A nanobody against an S24 family peptidase

The surface our binder covers is a stretch of beta strands and the loops beside them, on an S24 family peptidase from Bacillaceae, possibly a single domain of it. The strands offer a phenylalanine, two leucines and a glutamine, while the loops offer polar side chains and backbone groups. Every structure and binding effect here comes from computation, and none has been measured.

The target sequence is: MLNNSFELEVAGNAMEPVLIEGDEIAVDIKLNPRTNGKDLAVIEVDGNYHICRLARFGRQLLMLHDNGPTVAIGEDRVKIIGKVVGATNYSINENNHSAANTMAIA

The starting nanobody, numbered sequentially along its chain, is: QVQLVEYGGGSVQAGGYLRLSCVASGSTSSIIISGWYRQAPGKERELVASIERGGGTNYADSVKGRFTISRDNAKNTVYLQMNSLKPEDTAVYYCAALSYGRSVTTYWGQGTQVTVSS

The two are predicted to dock like this:
């Protein structure tokens, strides 16, 4: 379902190879990403969107990156935006024009 | 699999100190964060201190400045130095380690009692 989703552009390389800088992702705000390290999530921390997988340790949320460091953040500082449900890979898909105006740090 | 064994719990008077140790064995290379939780009777288990693989530490406000978490990678051991102990620090202390390999798994020790008397 796409009526509760929006698009973001990937900034950075911390989720390589699954996401590459410039990829577009679709985020479904009705889906709650699992905290078992398997889902791709978008979170908001201090006004910025971040793309990561999630885990919990105490009252901390862990940002798990496929190609980058783990970052622990107090859960009260994090807004979970939603689950990534789609992505455009620029190397495979040449129709990558985007309505996305917002970047997510990866 | 990861096994955690705590050492160093006991009884102490207020103002005293204790050092807890948590020795990890098994697949320890996948541990990305370790820490100490505590649980007092009738209260929820709370994270007291954590240490990330890269060395970053975090502390509960109630222990900041009094407790220090550290790690000896050669011994696969995480320590909690507890200074200036107060009766409200009385709890069962649990070592925990979160492993990130094919799946995310949190491993727990059996717990060690810390009792601080007036």
């Amino acid at each position: 379902m796409l009526n509760n989703s929006f698009e973001l552009e990937v900034a950075g390389n911390a989720m390589e190879p699954v996401l590459i800088e410039g990829d577009e992702i679709a985020v479904d705000i009705k889906l709650n990403p699992r905290t078992n390290g398997k889902d791709l999530a978008v979170i908001e921390v201090d006004g910025n969107y971040h793309i990561c997988r999630l885990a919990r340790f105490g009252r901390q949320l862990l940002m798990l990156h496929d190609n980058g460091p783990t970052v622990a953040i107090g859960e009260d500082r994090v807004k979970i935006i939603g689950k990534v449900v789609g992505a455009t890979n620029y190397s495979i898909n040449e129709n990558n024009h985007s309505a996305a105006n917002t970047m997510a740090i990866a | 699999q990861v096994q955690l064994v705590e050492y160093g719990g006991g009884s102490v008077q207020a103002g005293g100190y204790l050092r807890l140790s948590c020795v990890a064995s098994g697949s320890t290379s996948s541990i990305i964060i370790s820490g100490w939780y505590r649980q007092a009777p009738g209260k929820e288990r709370e994270l007291v201190a954590s240490i990330e693989r890269g060395g970053g530490t975090n502390y509960a406000d109630s222990v900041k400045g009094r407790f220090t978490i550290s790690r000896d990678n050669a011994k696969n051991t995480v320590y909690l130095q507890m200074n200036s102990l107060k009766p409200e620090d009385t709890a069962v202390y649990y070592c925990a380690a979160l492993s990130y390999g094919r799946s995310v798994t949190t491993y727990w020790g059996q717990g060690t009692q810390v009792t601080v008397s007036s």

At the outset, the binder's I33, Y37, L47, S50, A96 and L98 gather around target F57. Binder Y37 hydrogen-bonds to the backbone of target G58, and binder S50 to target Q60. Each candidate edits the binder and is compared with the best design so far.

We begin with I32→L/L98→A/R102→G, which is predicted to bind more tightly. In CDR1, L32 rests against target L64, which isoleucine only grazed. In CDR3, A98 keeps target F57 but loses L62, and G102 removes a positive charge near target K38, perhaps easing repulsion. Elsewhere, binder Y37 gains a hydrogen bond to the backbone of target F57, while binder L47 and Y100 lose packing. We cannot divide the credit, and all three edits go forward.

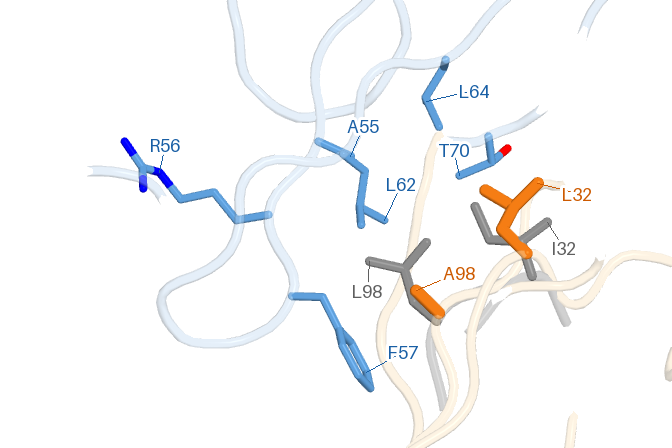
L98→A and I32→L near target F57, L62 and L64, with old side chains gray, new ones orange and target residues blue. Each close-up shows one of several predicted models, with close polar atoms joined by dashes; the description keeps to bonds found in a majority of the models.

S34→R/A97→R/V104→I scores far below that design, and the model cannot place it reliably. Binder S34 and A97 sat at the fringe of target F57, while V104 lay against target N36 and A55, bonding backbone to backbone with N36. Two long, charged arginines may crowd the phenylalanine's surroundings, though the isoleucine could also contribute.

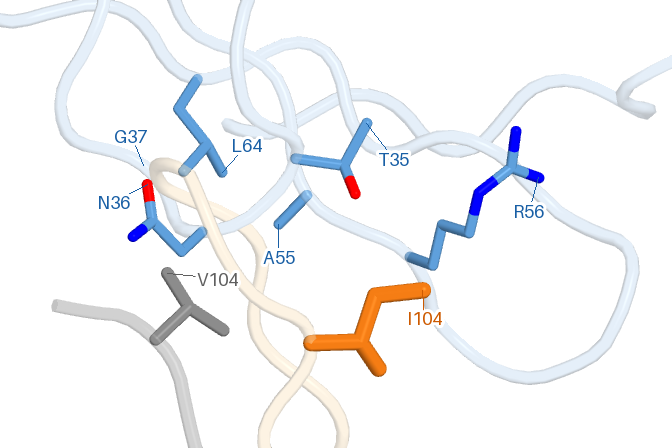
V104→I, overlaid on the earlier pose, near target N36 and A55.

The single edit E52→L, in CDR2, is predicted to be advantageous. Glutamate touched target V71 and A72 and hydrogen-bonded to the A72 backbone. Leucine keeps only the contact with A72, while binder L47 returns to target F57 and G58. Presumably a nonpolar side chain suits this patch, where a charge is costly to strip of water. We keep L52.

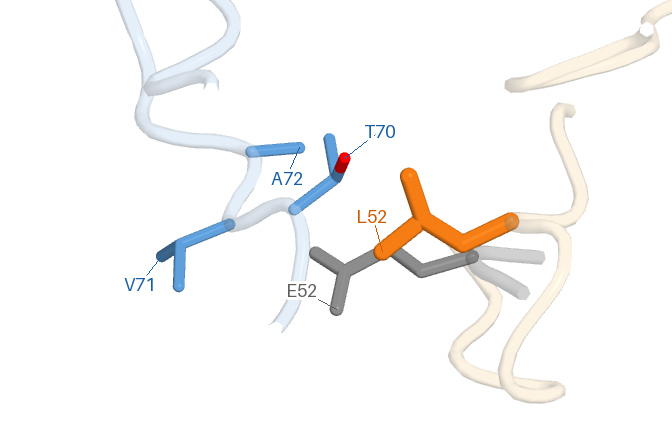
E52→L beside target T70, V71 and A72.

With S34→G/G35→A/L52→F, binding is predicted to be much worse, and no dependable pose emerges. Binder S34 and G35, in CDR1, only brushed target F57, and L52 sat against target A72. Added bulk at 35 or 52 might not fit, or glycine at 34 might loosen the backbone.

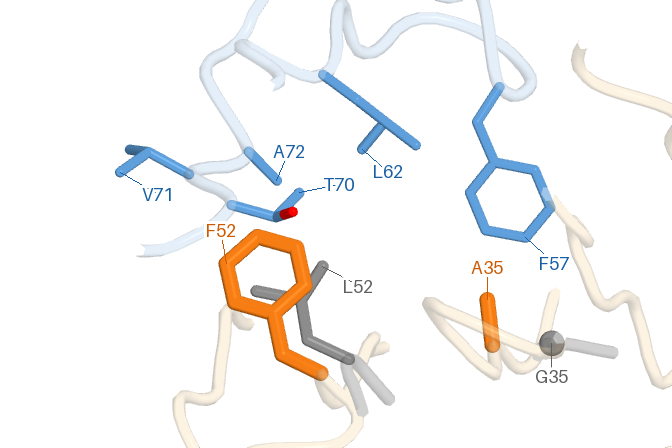
L52→F and G35→A with target F57, L62 and A72.

Next comes I33→T/S50→K/G102→V, far inferior by the score and with an uncertain placement. Binder I33 covered target F57 and L62, and S50 touched F57 while bonding to Q60. Threonine and lysine bring polarity and charge to that largely nonpolar area, a plausible cost, though valine near target K38 cannot be cleared.

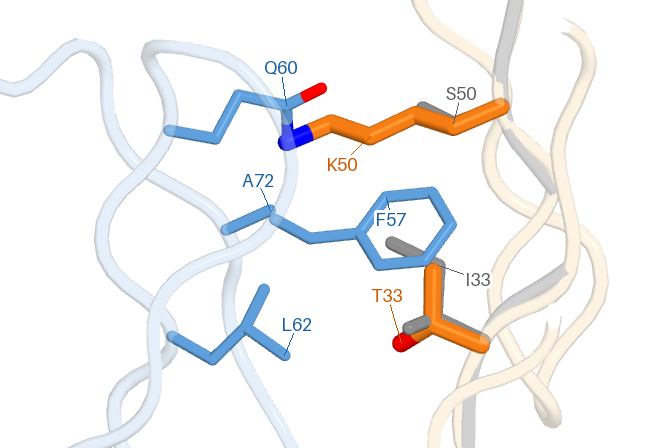
I33→T and S50→K, overlaid on the earlier pose, by target F57, Q60 and L62.

L32→G/T106→I is predicted to be severely damaging, and leaves no trustworthy pose. Glycine removes the side chain that met target L64 and makes CDR1 more flexible. Isoleucine enlarges a CDR3 residue at the edge of target F57. Either could be responsible.

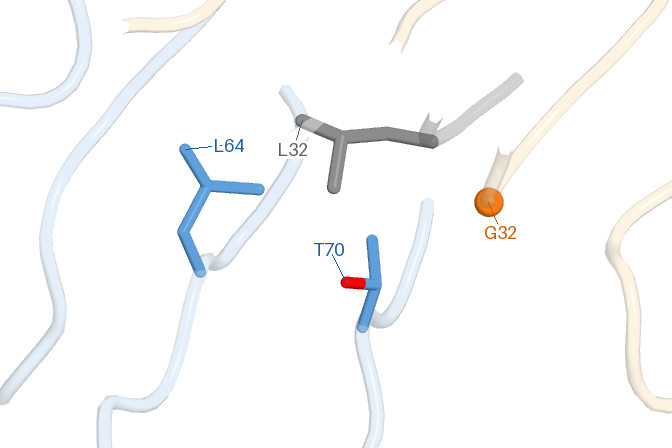
L32→G next to target L64 and T70.

A98→V is predicted to be tolerated, with little change in score. Valine meets target F57 just as alanine did, and binder L32 slips off target L64. The extra bulk finds no new partner, so we stay with alanine.

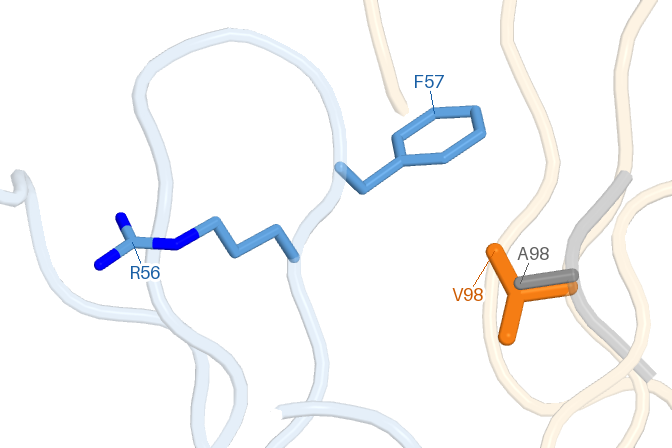
A98→V beside target R56 and F57.

For I33→D/S34→T, the prediction is much weaker binding, with no settled arrangement on the target. Aspartate puts a negative charge where isoleucine covered target F57 and L62, neither of which can compensate it. That seems the likelier cause, although threonine also adds a branch close to F57.

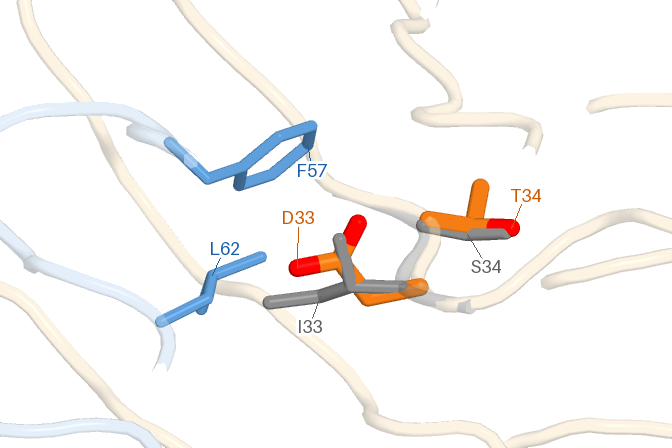
I33→D and S34→T, overlaid on the earlier pose, facing target F57 and L62.

S34→D/Y100→R/G102→S scores far below the best design so far, and its position is unresolved. The original residues made only glancing contact with target F57, G37 and K38, respectively, so lost packing explains little. The new charges, or a stiffer CDR3 without its glycine, may be the trouble.

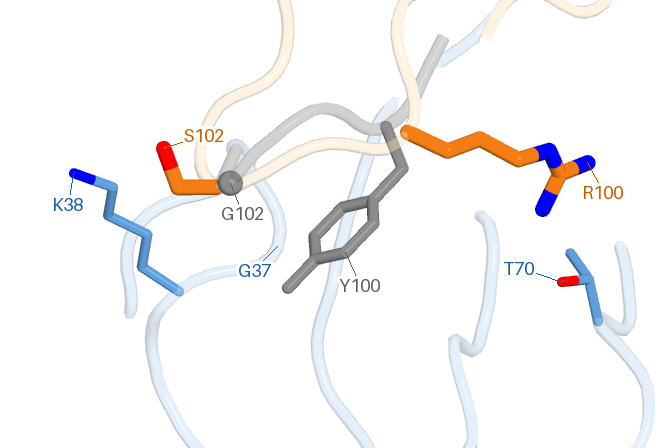
Y100→R and G102→S, overlaid on the earlier pose, near target G37 and K38.

Now take S50→G alone, which is predicted to bind far more weakly. Serine, in CDR2, both touched target F57 and hydrogen-bonded to Q60, whereas glycine holds no lasting contact. Even a small side chain appears to matter here, by filling space, making that bond or steadying the strand.

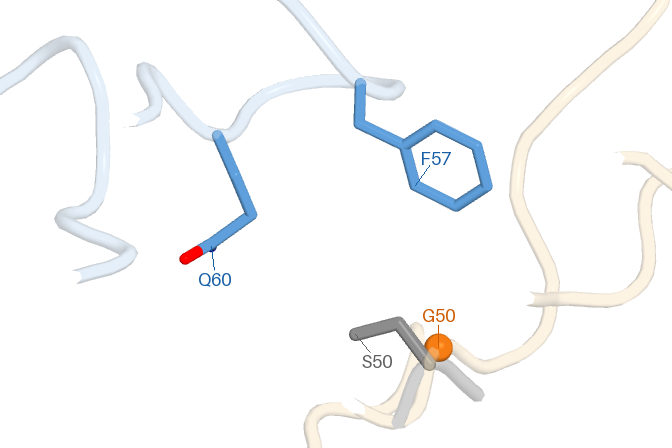
S50→G beside target F57 and Q60.

S103→V leaves the score essentially level. Both serine and valine lie against target K38, so this CDR3 contact seems not to need a hydroxyl. The edit is not kept.

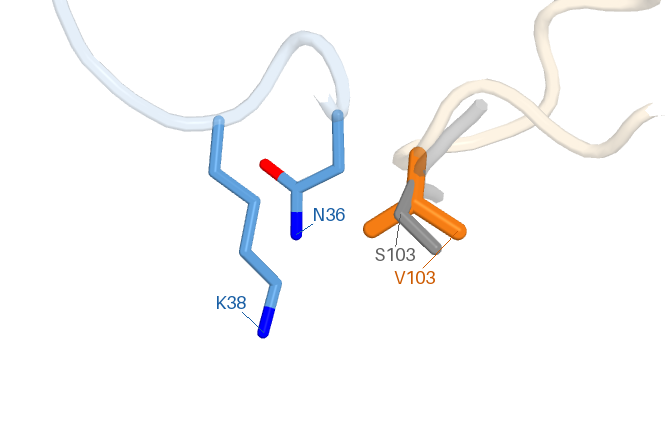
S103→V near target N36 and K38.

The combination I33→V/S50→M/N58→S is also predicted to be tolerated, without a gain. Valine keeps target F57 but falls short of L62, and S58 in CDR2 largely lets go of target Q60. Methionine trades the hydrogen bond for packing against F57 and Q60. So that bond is dispensable in this setting, perhaps because methionine offsets the losses. The best design so far stands.

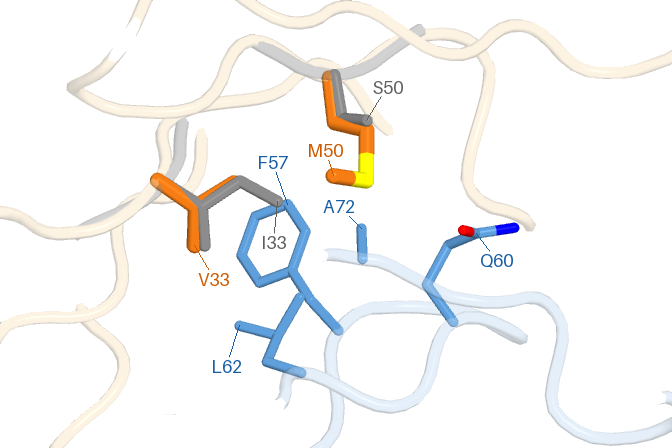
S50→M and I33→V around target F57, Q60 and L62.

A98→L/S103→G is superior by the score. Leucine, the starting residue at 98, reaches both target F57 and L62, where alanine and valine reached only F57. Glycine gives up most contact with target K38, while binder L32 leaves target L64 and binder V104 leaves target A55. Restored nonpolar coverage is an attractive explanation, but glycine may also help the loop settle. Both edits go forward.

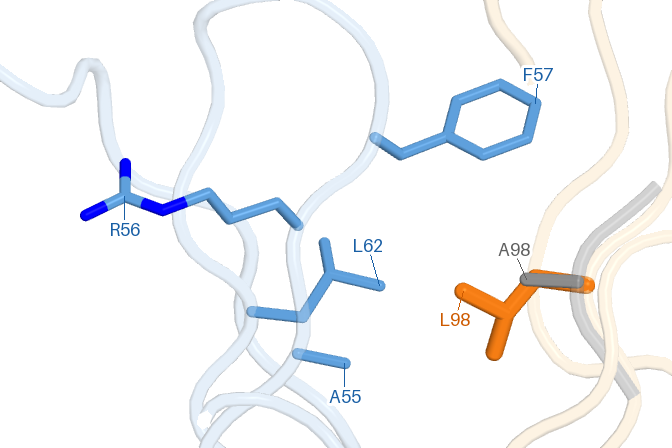
A98→L with target A55, F57 and L62.

I33→T/Y100→R is predicted to bind much worse. Threonine retains target F57 and loses L62. Tyrosine, in the best design so far, lies against target G37 and L64 and hydrogen-bonds to the G37 backbone. Arginine keeps L64 and instead bonds to the backbone of target H65 and forms a salt bridge with D66, but comes close to the positive R53. Repulsion there, or the losses at G37 and L62, may outweigh the new bonds.

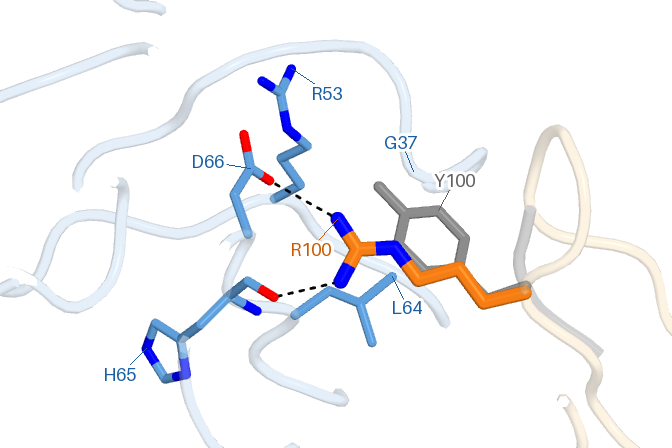
Y100→R among target G37, R53, L64, H65 and D66.

I33→L, a swap between isomers, is predicted to be strongly damaging. Leucine still touches target F57 and L62, and binder V104 even regains target A55, so the contacts do not explain the drop. Shape may matter, since isoleucine branches nearer the backbone, as does the valine tolerated earlier.

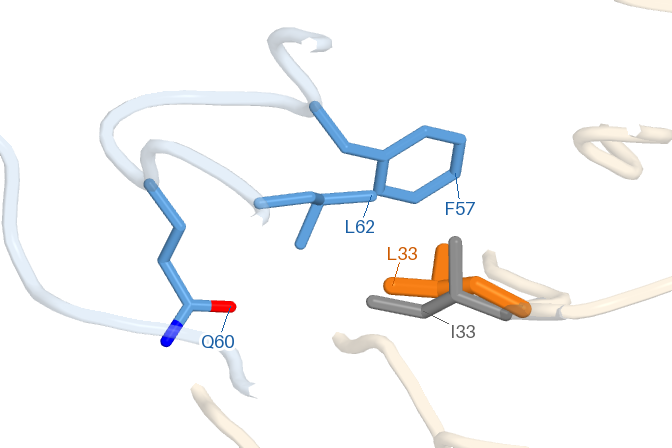
I33→L against target F57, Q60 and L62.

A96→L, at the base of CDR3, scores below the best design so far. Leucine touches target F57 as alanine did, but the binder's framework Y37 loses its packing with F57 and G58. The larger side chain probably crowds a space that was already filled.

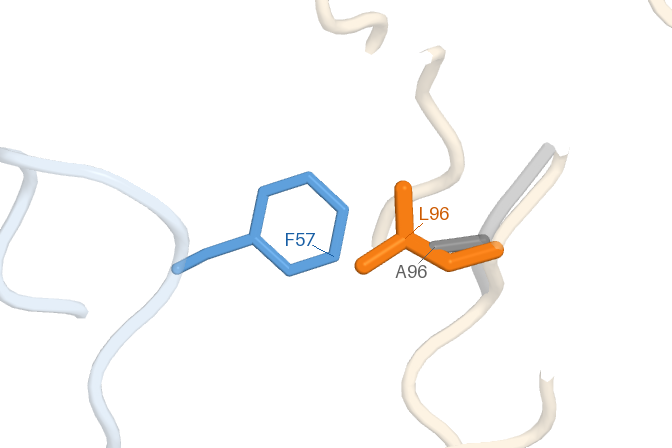
A96→L beside target F57.

With I33→T/S34→I/N58→D, we get a candidate predicted to bind far more weakly. Threonine again misses target L62, I34 still only skims F57, and D58 stays against target Q60. Binder S50 loses its bond to Q60, and binder Y37 its packing with target G58. Several small losses may add up, with no one edit singled out.

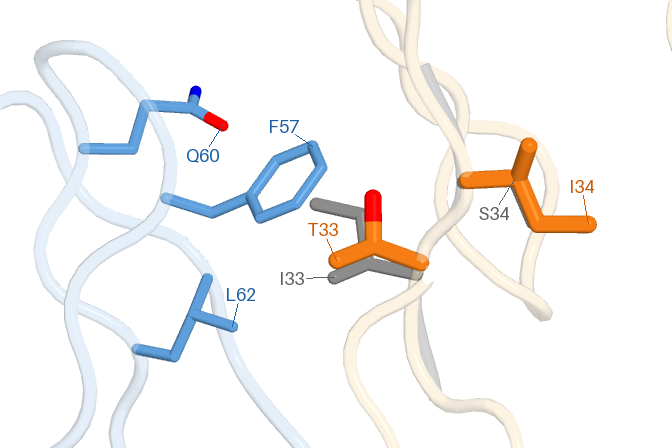
I33→T and S34→I near target F57, Q60 and L62.

I33→Y is far inferior by the score, and the model finds no convincing way to seat it. A large aromatic ring with a hydroxyl probably cannot fit where isoleucine nestled against target F57 and L62.

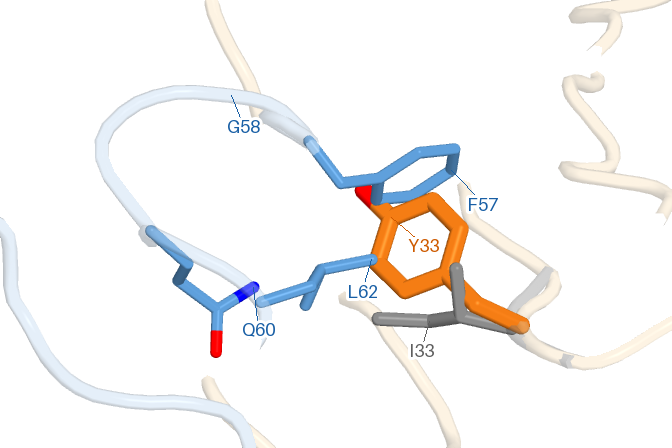
I33→Y, overlaid on the earlier pose, with target F57, G58, Q60 and L62.

The best design overall is the one produced by A98→L/S103→G. It differs from the start by I32→L/E52→L/R102→G/S103→G, is predicted to bind far better, and has a confidently modelled interface.

Its sequence is: QVQLVEYGGGSVQAGGYLRLSCVASGSTSSILISGWYRQAPGKERELVASILRGGGTNYADSVKGRFTISRDNAKNTVYLQMNSLKPEDTAVYYCAALSYGGGVTTYWGQGTQVTVSS

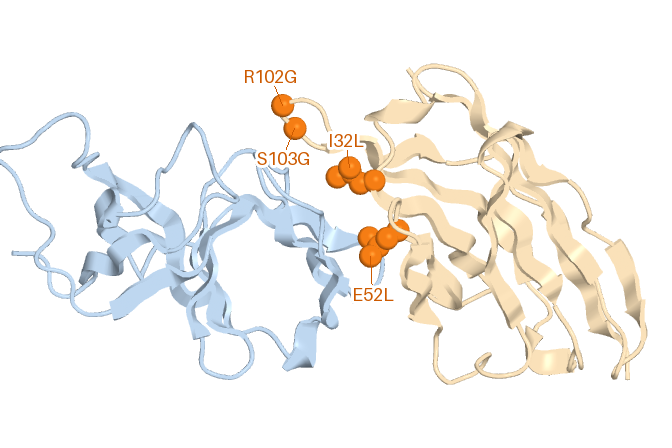
The whole final complex, with the target pale blue, the binder pale orange and side chains that differ from the start as orange spheres.

So what does this target want? The predictions favor a close, mostly nonpolar fit around its F57 and L62. On the binder, that means isoleucine at 33, leucine at 98 and a small alanine at 96, with framework Y37 and L47 covering target F57 and G58. Position 50 appears to need a side chain that meets target F57 and Q60, either serine or, alongside other edits, methionine. Leucine is preferred to glutamate at 52, beside target A72. Binder Y100 and V104 hold the neighboring loop through hydrogen bonds to the backbone of target G37 and N36.

The predictions argue against leucine or tyrosine at 33, glycine at 50 and leucine at 96. Polar residues at 33, replacements at 34 and arginine at 100 also deserve caution, though they appear only in combinations. Above all, the predictions favor preserving the fit around target F57, since a larger side chain or a new salt bridge is no guarantee of improvement.